The target is a CENP-V/GFA domain-containing protein from Alphaproteobacteria.

Target sequence: MMIRGRCHCGAQRFSAPAPDSVTECDCSICSRRGGLWAYYDPAEVTLETTPETLAAYQWGDRMMTFHHCQTCGCSVFNDAPAWTREDGVDMPARIILNARLFEDFDLAAAPVRRIDGRSPPPLAS

Starting minibinder, 63 residues: QEIIELRANFRQLMNLLTDEDFEELYENGFRFSLRAKYEGQPYDIEIIREPDGDFRLILRRRQ

Predicted complex (target, then binder):
Amino acid sequence: MMIRGRCHCGAQRFSAPAPDSVTECDCSICSRRGGLWAYYDPAEVTLETTPETLAAYQWGDRMMTFHHCQTCGCSVFNDAPAWTREDGVDMPARIILNARLFEDFDLAAAPVRRIDGRSPPPLAS
Amino acid sequence: QEIIELRANFRQLMNLLTDEDFEELYENGFRFSLRAKYEGQPYDIEIIREPDGDFRLILRRRQ
């Protein structure tokens, strides 16, 4: 059930359930980093990181933090805060893992959700 | 009244908006409004898509 992932040098590791699908996003950050993203509740993820070489990047203020390994350059995971919506929709915090880093996961067979992060699909195009 | 402006891309907004919210945003001229707590404080939030494809969030603090 739990599968393991690591950056290339092994300094940043994680464990999580195998994802049902992965997300490919072409937004300005993701198109340059090349990640395939698996979304989790933080309670589902075990992070075994080396803080001294785990870098953080923030764009657009406090909406999301992107983490990479300073030693080997891999994008490792992102985290996002919870939002408490007043209309009853639950938007909990998320840990988003780079599924390319999973060791025993058939990534090529995983369903891919493609998100146009630069030009989201027009509804009336 | 305190106003906070945040920048976000589409992927960051997936943590705040549902698929249905995105559909409404696109149908209403790339604008969407909701009420939510941010860092424990209540806000009226307006989301506007910028010409470069990113989004601007305008948080207006409520009582």
């Amino acid at each position: 059930m739990m599968i393991r992932g690591r950056c290339h040098c092994g300094a940043q590791r994680f464990s999580a359930p195998a994802p049902d699908s992965v997300t490919e996003c072409d937004c300005s950050i993701c198109s340059r980093r090349g990640g395939l993203w698996a979304y989790y509740d933080p309670a589902e993820v075990t992070l075994e990181t080396t803080p001294e070489t785990l870098a953080a990047y923030q764009w657009g203020d406090r909406m999301m933090t992107f983490h990479h390994c300073q030693t080997c350059g891999c994008s490792v995971f992102n985290d996002a805060p919870a939002w408490t919506r007043e209309d009853g929709v639950d938007m909990p915090a998320r840990i988003i893992l780079n599924a390319r880093l999973f060791e025993d996961f058939d990534l090529a067979a995983a369903p891919v959700r493609r998100i146009d992060g630069r030009s989201p699909p027009p509804l009336a195009s | 009244q305190e106003i906070i402006e945040l920048r976000a891309n589409f992927r960051q907004l997936m943590n705040l908006l549902t698929d249905e919210d995105f559909e409404e945003l696109y149908e209403n001229g790339f604008r969407f409004s909701l009420r939510a707590k941010y860092e424990g404080q209540p806000y009226d939030i307006e989301i506007i898509r910028e010409p470069d494809g990113d989004f601007r969030l305008i948080l207006r603090r409520r009582q």

The site is built largely from loops. The target offers a pocket around Cys30, Trp37, Tyr39 and Met64, bordered by loops bearing Trp59 and Asp61, Trp83 to Glu86, and Asp116 to Pro121. The binder lays its first helix across the pocket and pairs its second strand with the target's Trp83 loop. All structures and effects described here are computed, not measured in experiments.

What do N9T and R11H do to the starting design?

Prediction: A gain, and this variant becomes the running best. In the loop before the first helix, binder Thr9 keeps asparagine's contacts with target Cys27 and Trp59 and adds Ile29, perhaps through its methyl group. In the helix, binder His11 hydrogen-bonds to target Tyr39 as arginine does, but leaves Ile96 to lie against Cys25 and Tyr39. A compact ring may suit this aromatic, sulfur-rich pocket, though either change could be responsible.

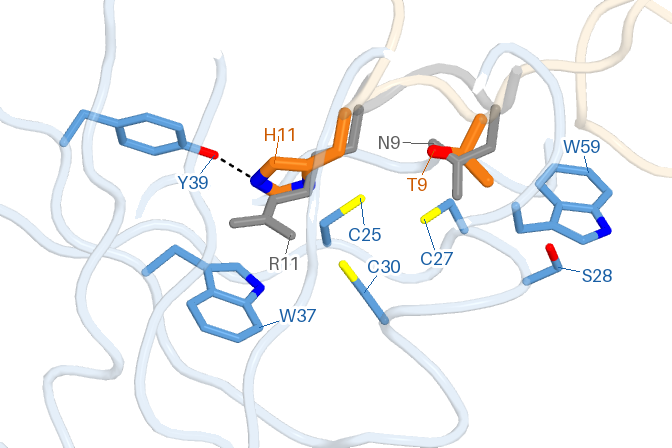
R11H and N9T near target Cys25, Cys27, Tyr39 and Trp59, with old side chains gray, new ones orange and target residues blue. The close-ups each come from a single predicted structure, whose polar contacts are dashed; the description keeps to bonds found in a majority of the models.

How does the running best respond to D21L with R49M?

Prediction: A large loss, with no reliable placement of the binder. In the running best, Asp21 of the second helix forms a salt bridge with target Arg85, and Arg49 of the third strand hydrogen-bonds to the backbone of target Ser119. Nonpolar replacements can make neither bond, a plausible cause.

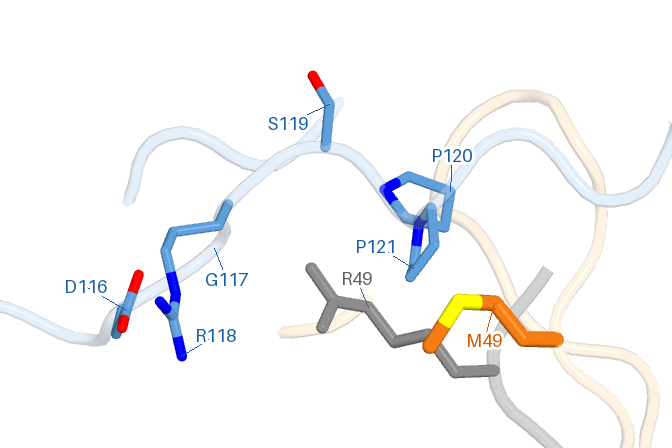
R49M beside the target loop from Asp116 to Pro121.

What if two side chains are removed by M14G and F30G?

Prediction: Essentially no difference, so the running best stands. Binder Met14 rests on target Tyr39, whereas glycine only grazes Met91 and Arg94. The binder's loop residue Phe30 gives up its contact with target Pro120 and Pro121. Neither large side chain appears essential.

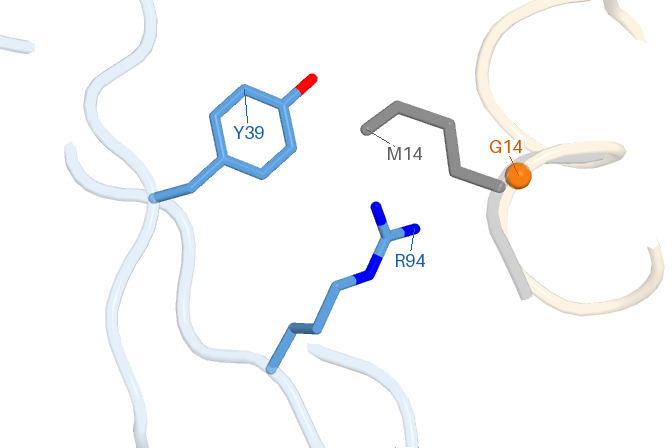
M14G with target Tyr39 and Arg94.

What does H11M do on its own?

Prediction: Stability stays about level, and histidine is kept. Binder Met11 still meets target Cys30, Trp37 and Met64, but loses Cys25 and Tyr39, hydrogen bond included. Filling the pocket may matter more than making that bond.

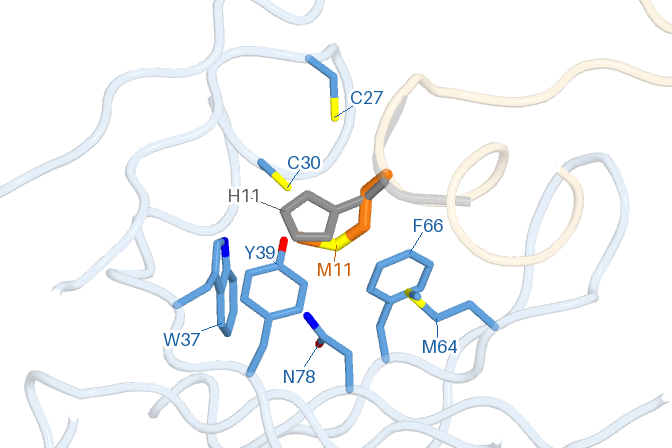
H11M among target Cys30, Trp37, Tyr39 and Met64.

How do M14V and N15S, both in the first helix, fare?

Prediction: They stabilize the complex, and both are carried forward. Binder Val14 retains methionine's contact with target Tyr39. Binder Ser15 keeps a backbone hydrogen bond to target Trp83 but drops asparagine's contacts with Met63 and Ala80. Smaller side chains might let the helix settle more easily, but the contacts alone do not explain the gain.

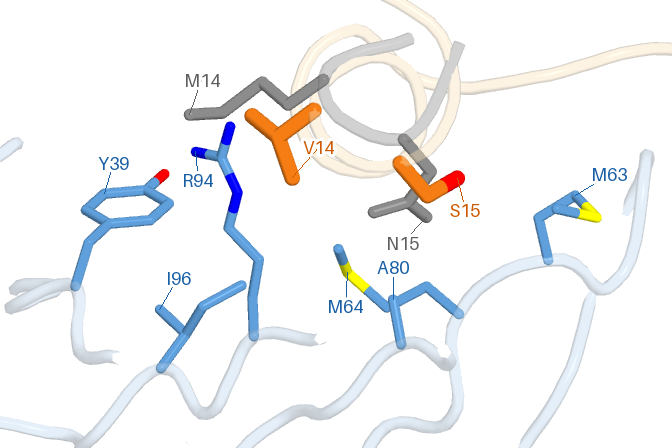
N15S and M14V near target Tyr39, Met63 and Ala80.

What follows from H11R together with G40D?

Prediction: The complex is strongly destabilized, and no dependable pose emerges. Arginine replaces the binder's pocket histidine with a long, charged chain, while aspartate may strain the loop at binder Gly40, which has no lasting target contact. Since the starting design docks with Arg11, arginine alone is an incomplete explanation.

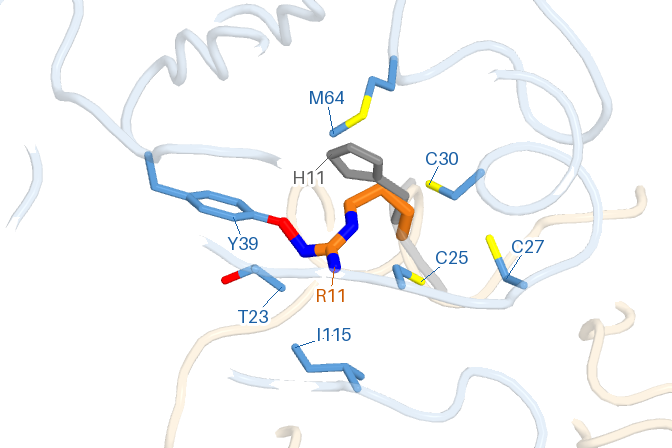
H11R among target Cys25, Cys30, Tyr39 and Met64.

Where do L16M and L34Y leave the design?

Prediction: A loss. At binder position 16 in the first helix, leucine touches target Met63 and Trp83, and methionine lets go of Met63. On the second strand, binder Tyr34 leans on target Arg85, which leucine only brushes, while binder Arg35 comes away from target Glu86. Branched leucine may fit position 16 better, though the changes cannot be separated.

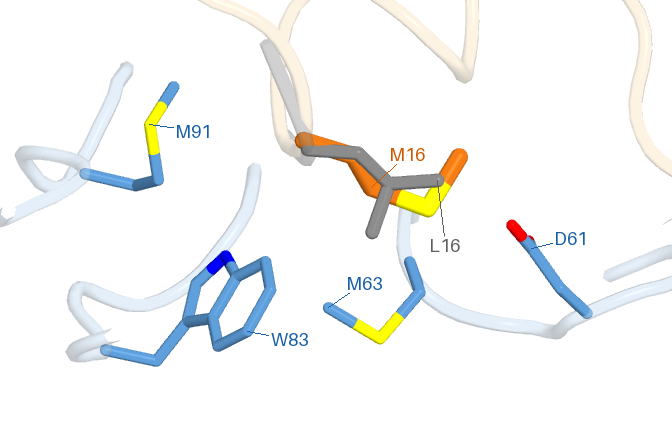
L16M with target Asp61, Met63 and Trp83.

What is the effect of V14R plus R35P?

Prediction: A large loss, leaving the binder's position uncertain. V14R puts a bulky charge where valine meets target Tyr39. R35P removes a side chain that lies against target Glu86, and proline, lacking a backbone NH, may also disrupt the binder's second strand.

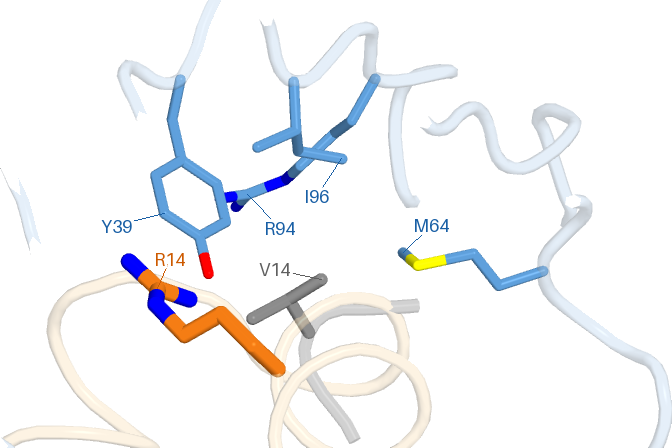
V14R near target Tyr39, Arg94 and Ile96.

How does a variant with L16K and R49M compare?

Prediction: It destabilizes the complex. Binder Lys16 gains a salt bridge to target Asp61 but loses leucine's contact with Met63. Binder Met49 only skims the target loop where arginine lies along Gly117 to Ser119 and bonds to the Gly117 backbone. The new charge pair apparently cannot repay what is given up.

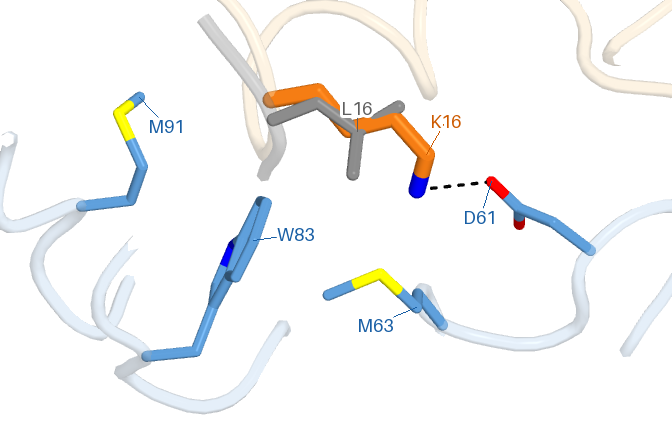
L16K beside target Asp61, Met63 and Trp83.

What about the single change T9E?

Prediction: A large loss, with no convincing docked arrangement. Binder Thr9 nestles against target Cys27, Ile29 and Trp59. Glutamate is longer and costly to strip of water, so it probably suits these nonpolar surroundings poorly.

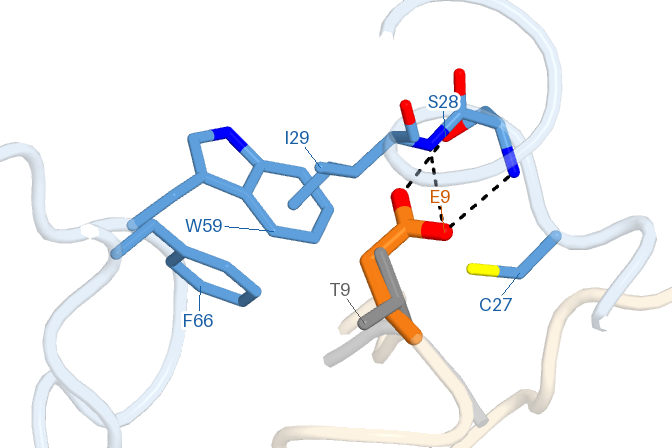
T9E near target Cys27, Ile29 and Trp59.

What happens with A8N and D21Q?

Prediction: The pair destabilizes the complex. In the binder's loop, Ala8 hardly reaches target Asp61, whereas asparagine hydrogen-bonds to its side chain and backbone. Binder Gln21, however, reduces the salt bridge with target Arg85 to a hydrogen bond. Losing that charge may outweigh the added bonds, although binder Leu16 and Arg49 also lose contacts.

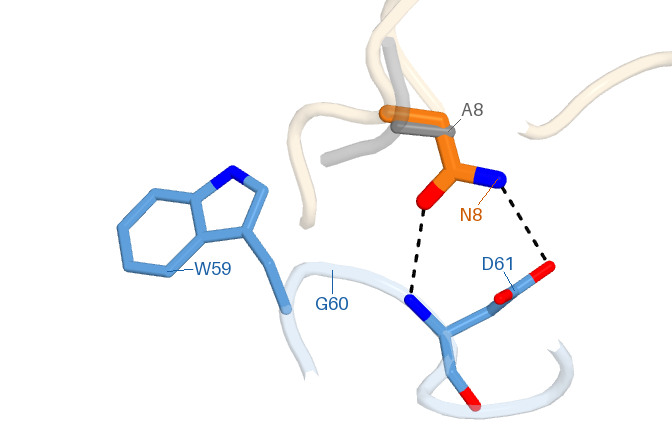
A8N with target Trp59, Gly60 and Asp61.

How do L6R and V14I affect the complex?

Prediction: They destabilize it greatly, and the binder cannot be placed with confidence. Leu6, in the binder's first strand, rests against target Asp61, so arginine might seem a natural partner. Isoleucine adds just one carbon where binder Val14 meets target Tyr39. Crowding is possible at either position, but the contacts do not settle the cause.

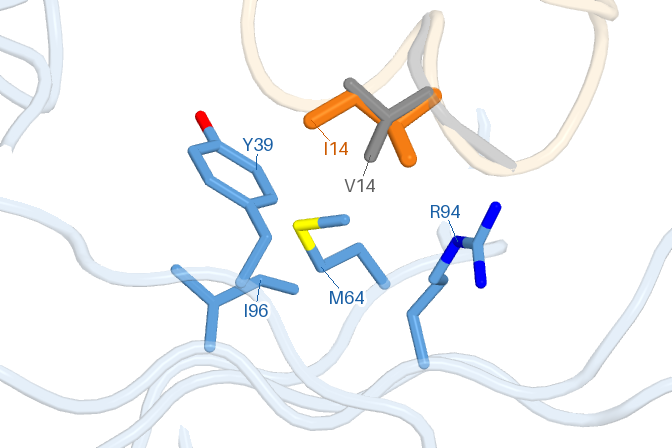
V14I near target Tyr39, Met64 and Ile96.

What comes of introducing lysines with A36K and R49K?

Prediction: A large loss, without a trustworthy pose. Ala36, on the binder's second strand, sits against target Trp83, where a long, charged chain may not fit. Binder Lys49 preserves the charge but lacks arginine's flat guanidinium group, which may be better at bonding to the backbone of target Gly117.

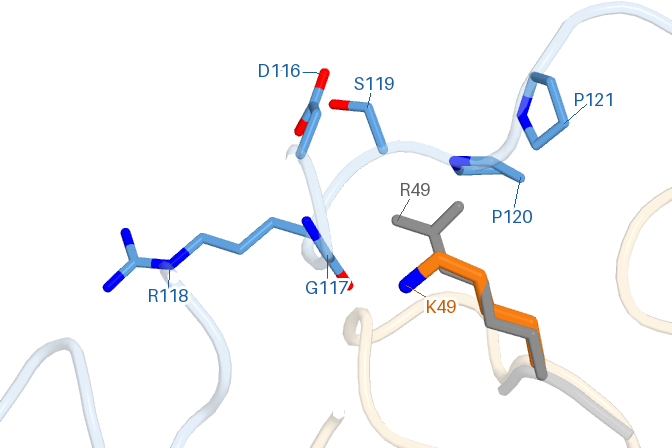
R49K, laid onto the earlier design's pose, beside target Asp116 to Pro121.

What results from L6V combined with Q12T?

Prediction: A large gain, making this the running best. Binder Val6 stays against target Asp61, like leucine. In the first helix, Thr12 gives up glutamine's contacts with target Trp59 and Phe66, keeps the hydrogen bond to Asp61 and now presses against it too. Nearby, binder Ser15 meets target Pro81 and bonds to Trp83 through its side chain instead of its backbone, while binder His11 gains target Phe66 and loses its bond to Tyr39. The shorter, branched residues may together allow a closer fit.

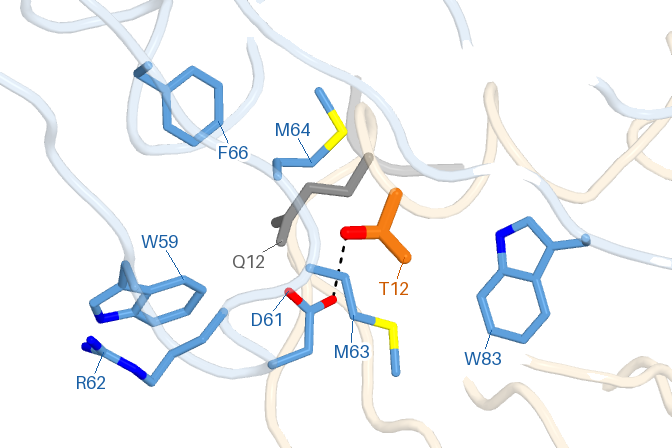
Q12T among target Trp59, Asp61, Met63 and Phe66.

What does D54Y do in the fourth strand?

Prediction: A gain, and the change is kept. Binder Asp54 hydrogen-bonds to target Ser28, whereas tyrosine lies against Trp59. Binder Thr9 rearranges, trading its packing against target Cys27 and Trp59 for Met64 and for hydrogen bonds to Asp61 and the Trp59 backbone. Covering the tryptophan with an aromatic ring seems worth more than the old polar contacts.

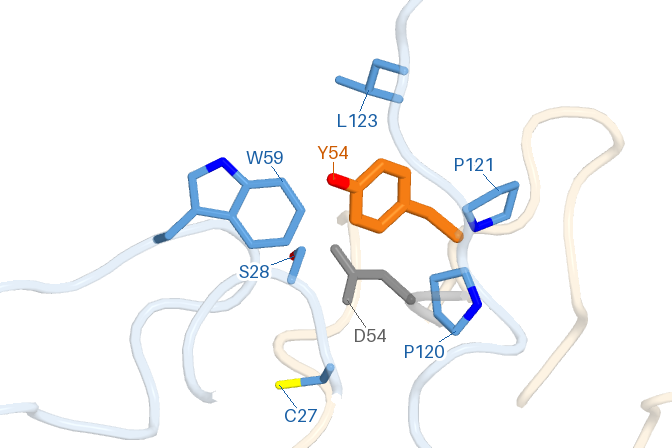
D54Y near target Cys27, Ser28 and Trp59.

How does the design take F10K with R35W?

Prediction: The complex is severely destabilized, and its geometry becomes unclear. Phe10, in the binder's first helix, fits among target Cys25, Cys27 and Ile115 to Gly117, where lysine would probably bury a charge. Tryptophan at binder position 35 also removes a positive charge next to target Glu86. Either could contribute.

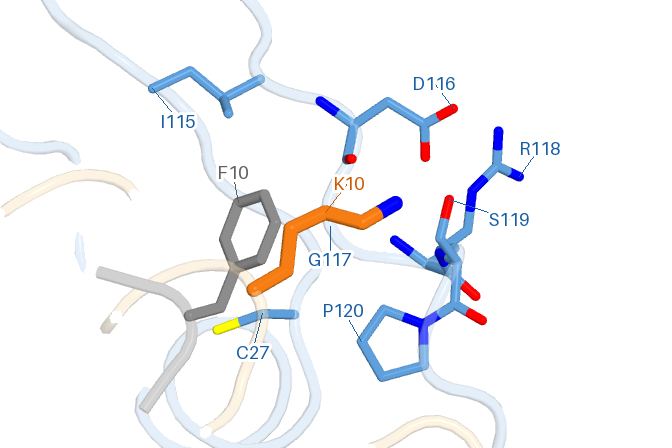
F10K, superimposed on the earlier design's pose, near target Cys27, Ile115 and Gly117.

What do Y26K and G53Y bring?

Prediction: A large loss, with no credible binding mode. Tyr26, in the binder's second helix, hydrogen-bonds to the backbone of target Asp116, a link lysine may not reproduce. Gly53, in the binder's fourth strand, lightly touches target Ser119, and a bulky ring there could crowd the loop or distort the binder.

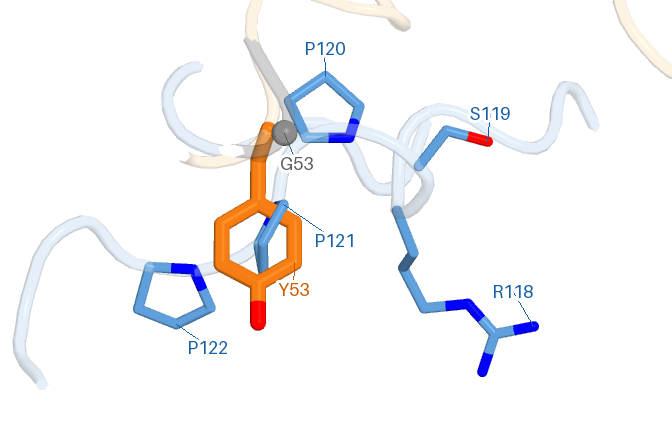
G53Y, placed on the earlier design's pose, beside target Arg118 to Pro122.

The best design overall carries L6V, N9T, R11H, Q12T, M14V, N15S and D54Y. It shows a large predicted gain over the start and has a confidently modelled interface.

Final sequence: QEIIEVRATFHTLVSLLTDEDFEELYENGFRFSLRAKYEGQPYDIEIIREPDGYFRLILRRRQ

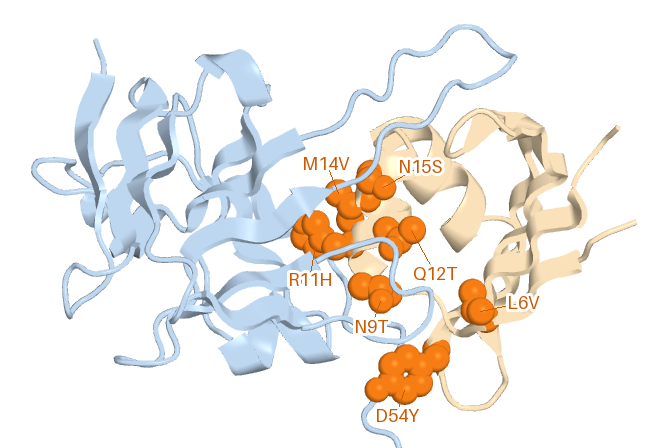
The whole final complex, with the target pale blue, the binder pale orange and side chains that differ from the start as orange spheres.

The predictions favor a binder whose first helix fills the target's pocket with Phe10 and with histidine or methionine at position 11. Around these, they favor compact side chains: Val6 and Thr12 against target Asp61, Thr9 by the target's Trp59 loop, Val14 near target Ile115, and Ser15 at target Pro81 and Trp83. At the edges, the preferred design sets Leu16 on target Trp83 and Tyr54 on target Trp59, pairs Asp21 with target Arg85, and holds Tyr26 and Arg49 along the target's Asp116 loop.

The clearest change to avoid is glutamate at binder position 9. More tentatively, because the evidence comes from paired changes, the predictions disfavor positive charges at binder positions 6, 10, 14, 16, 26 and 36, bulk at 53, proline in the second strand, and replacing the binder's Asp21 or Arg49.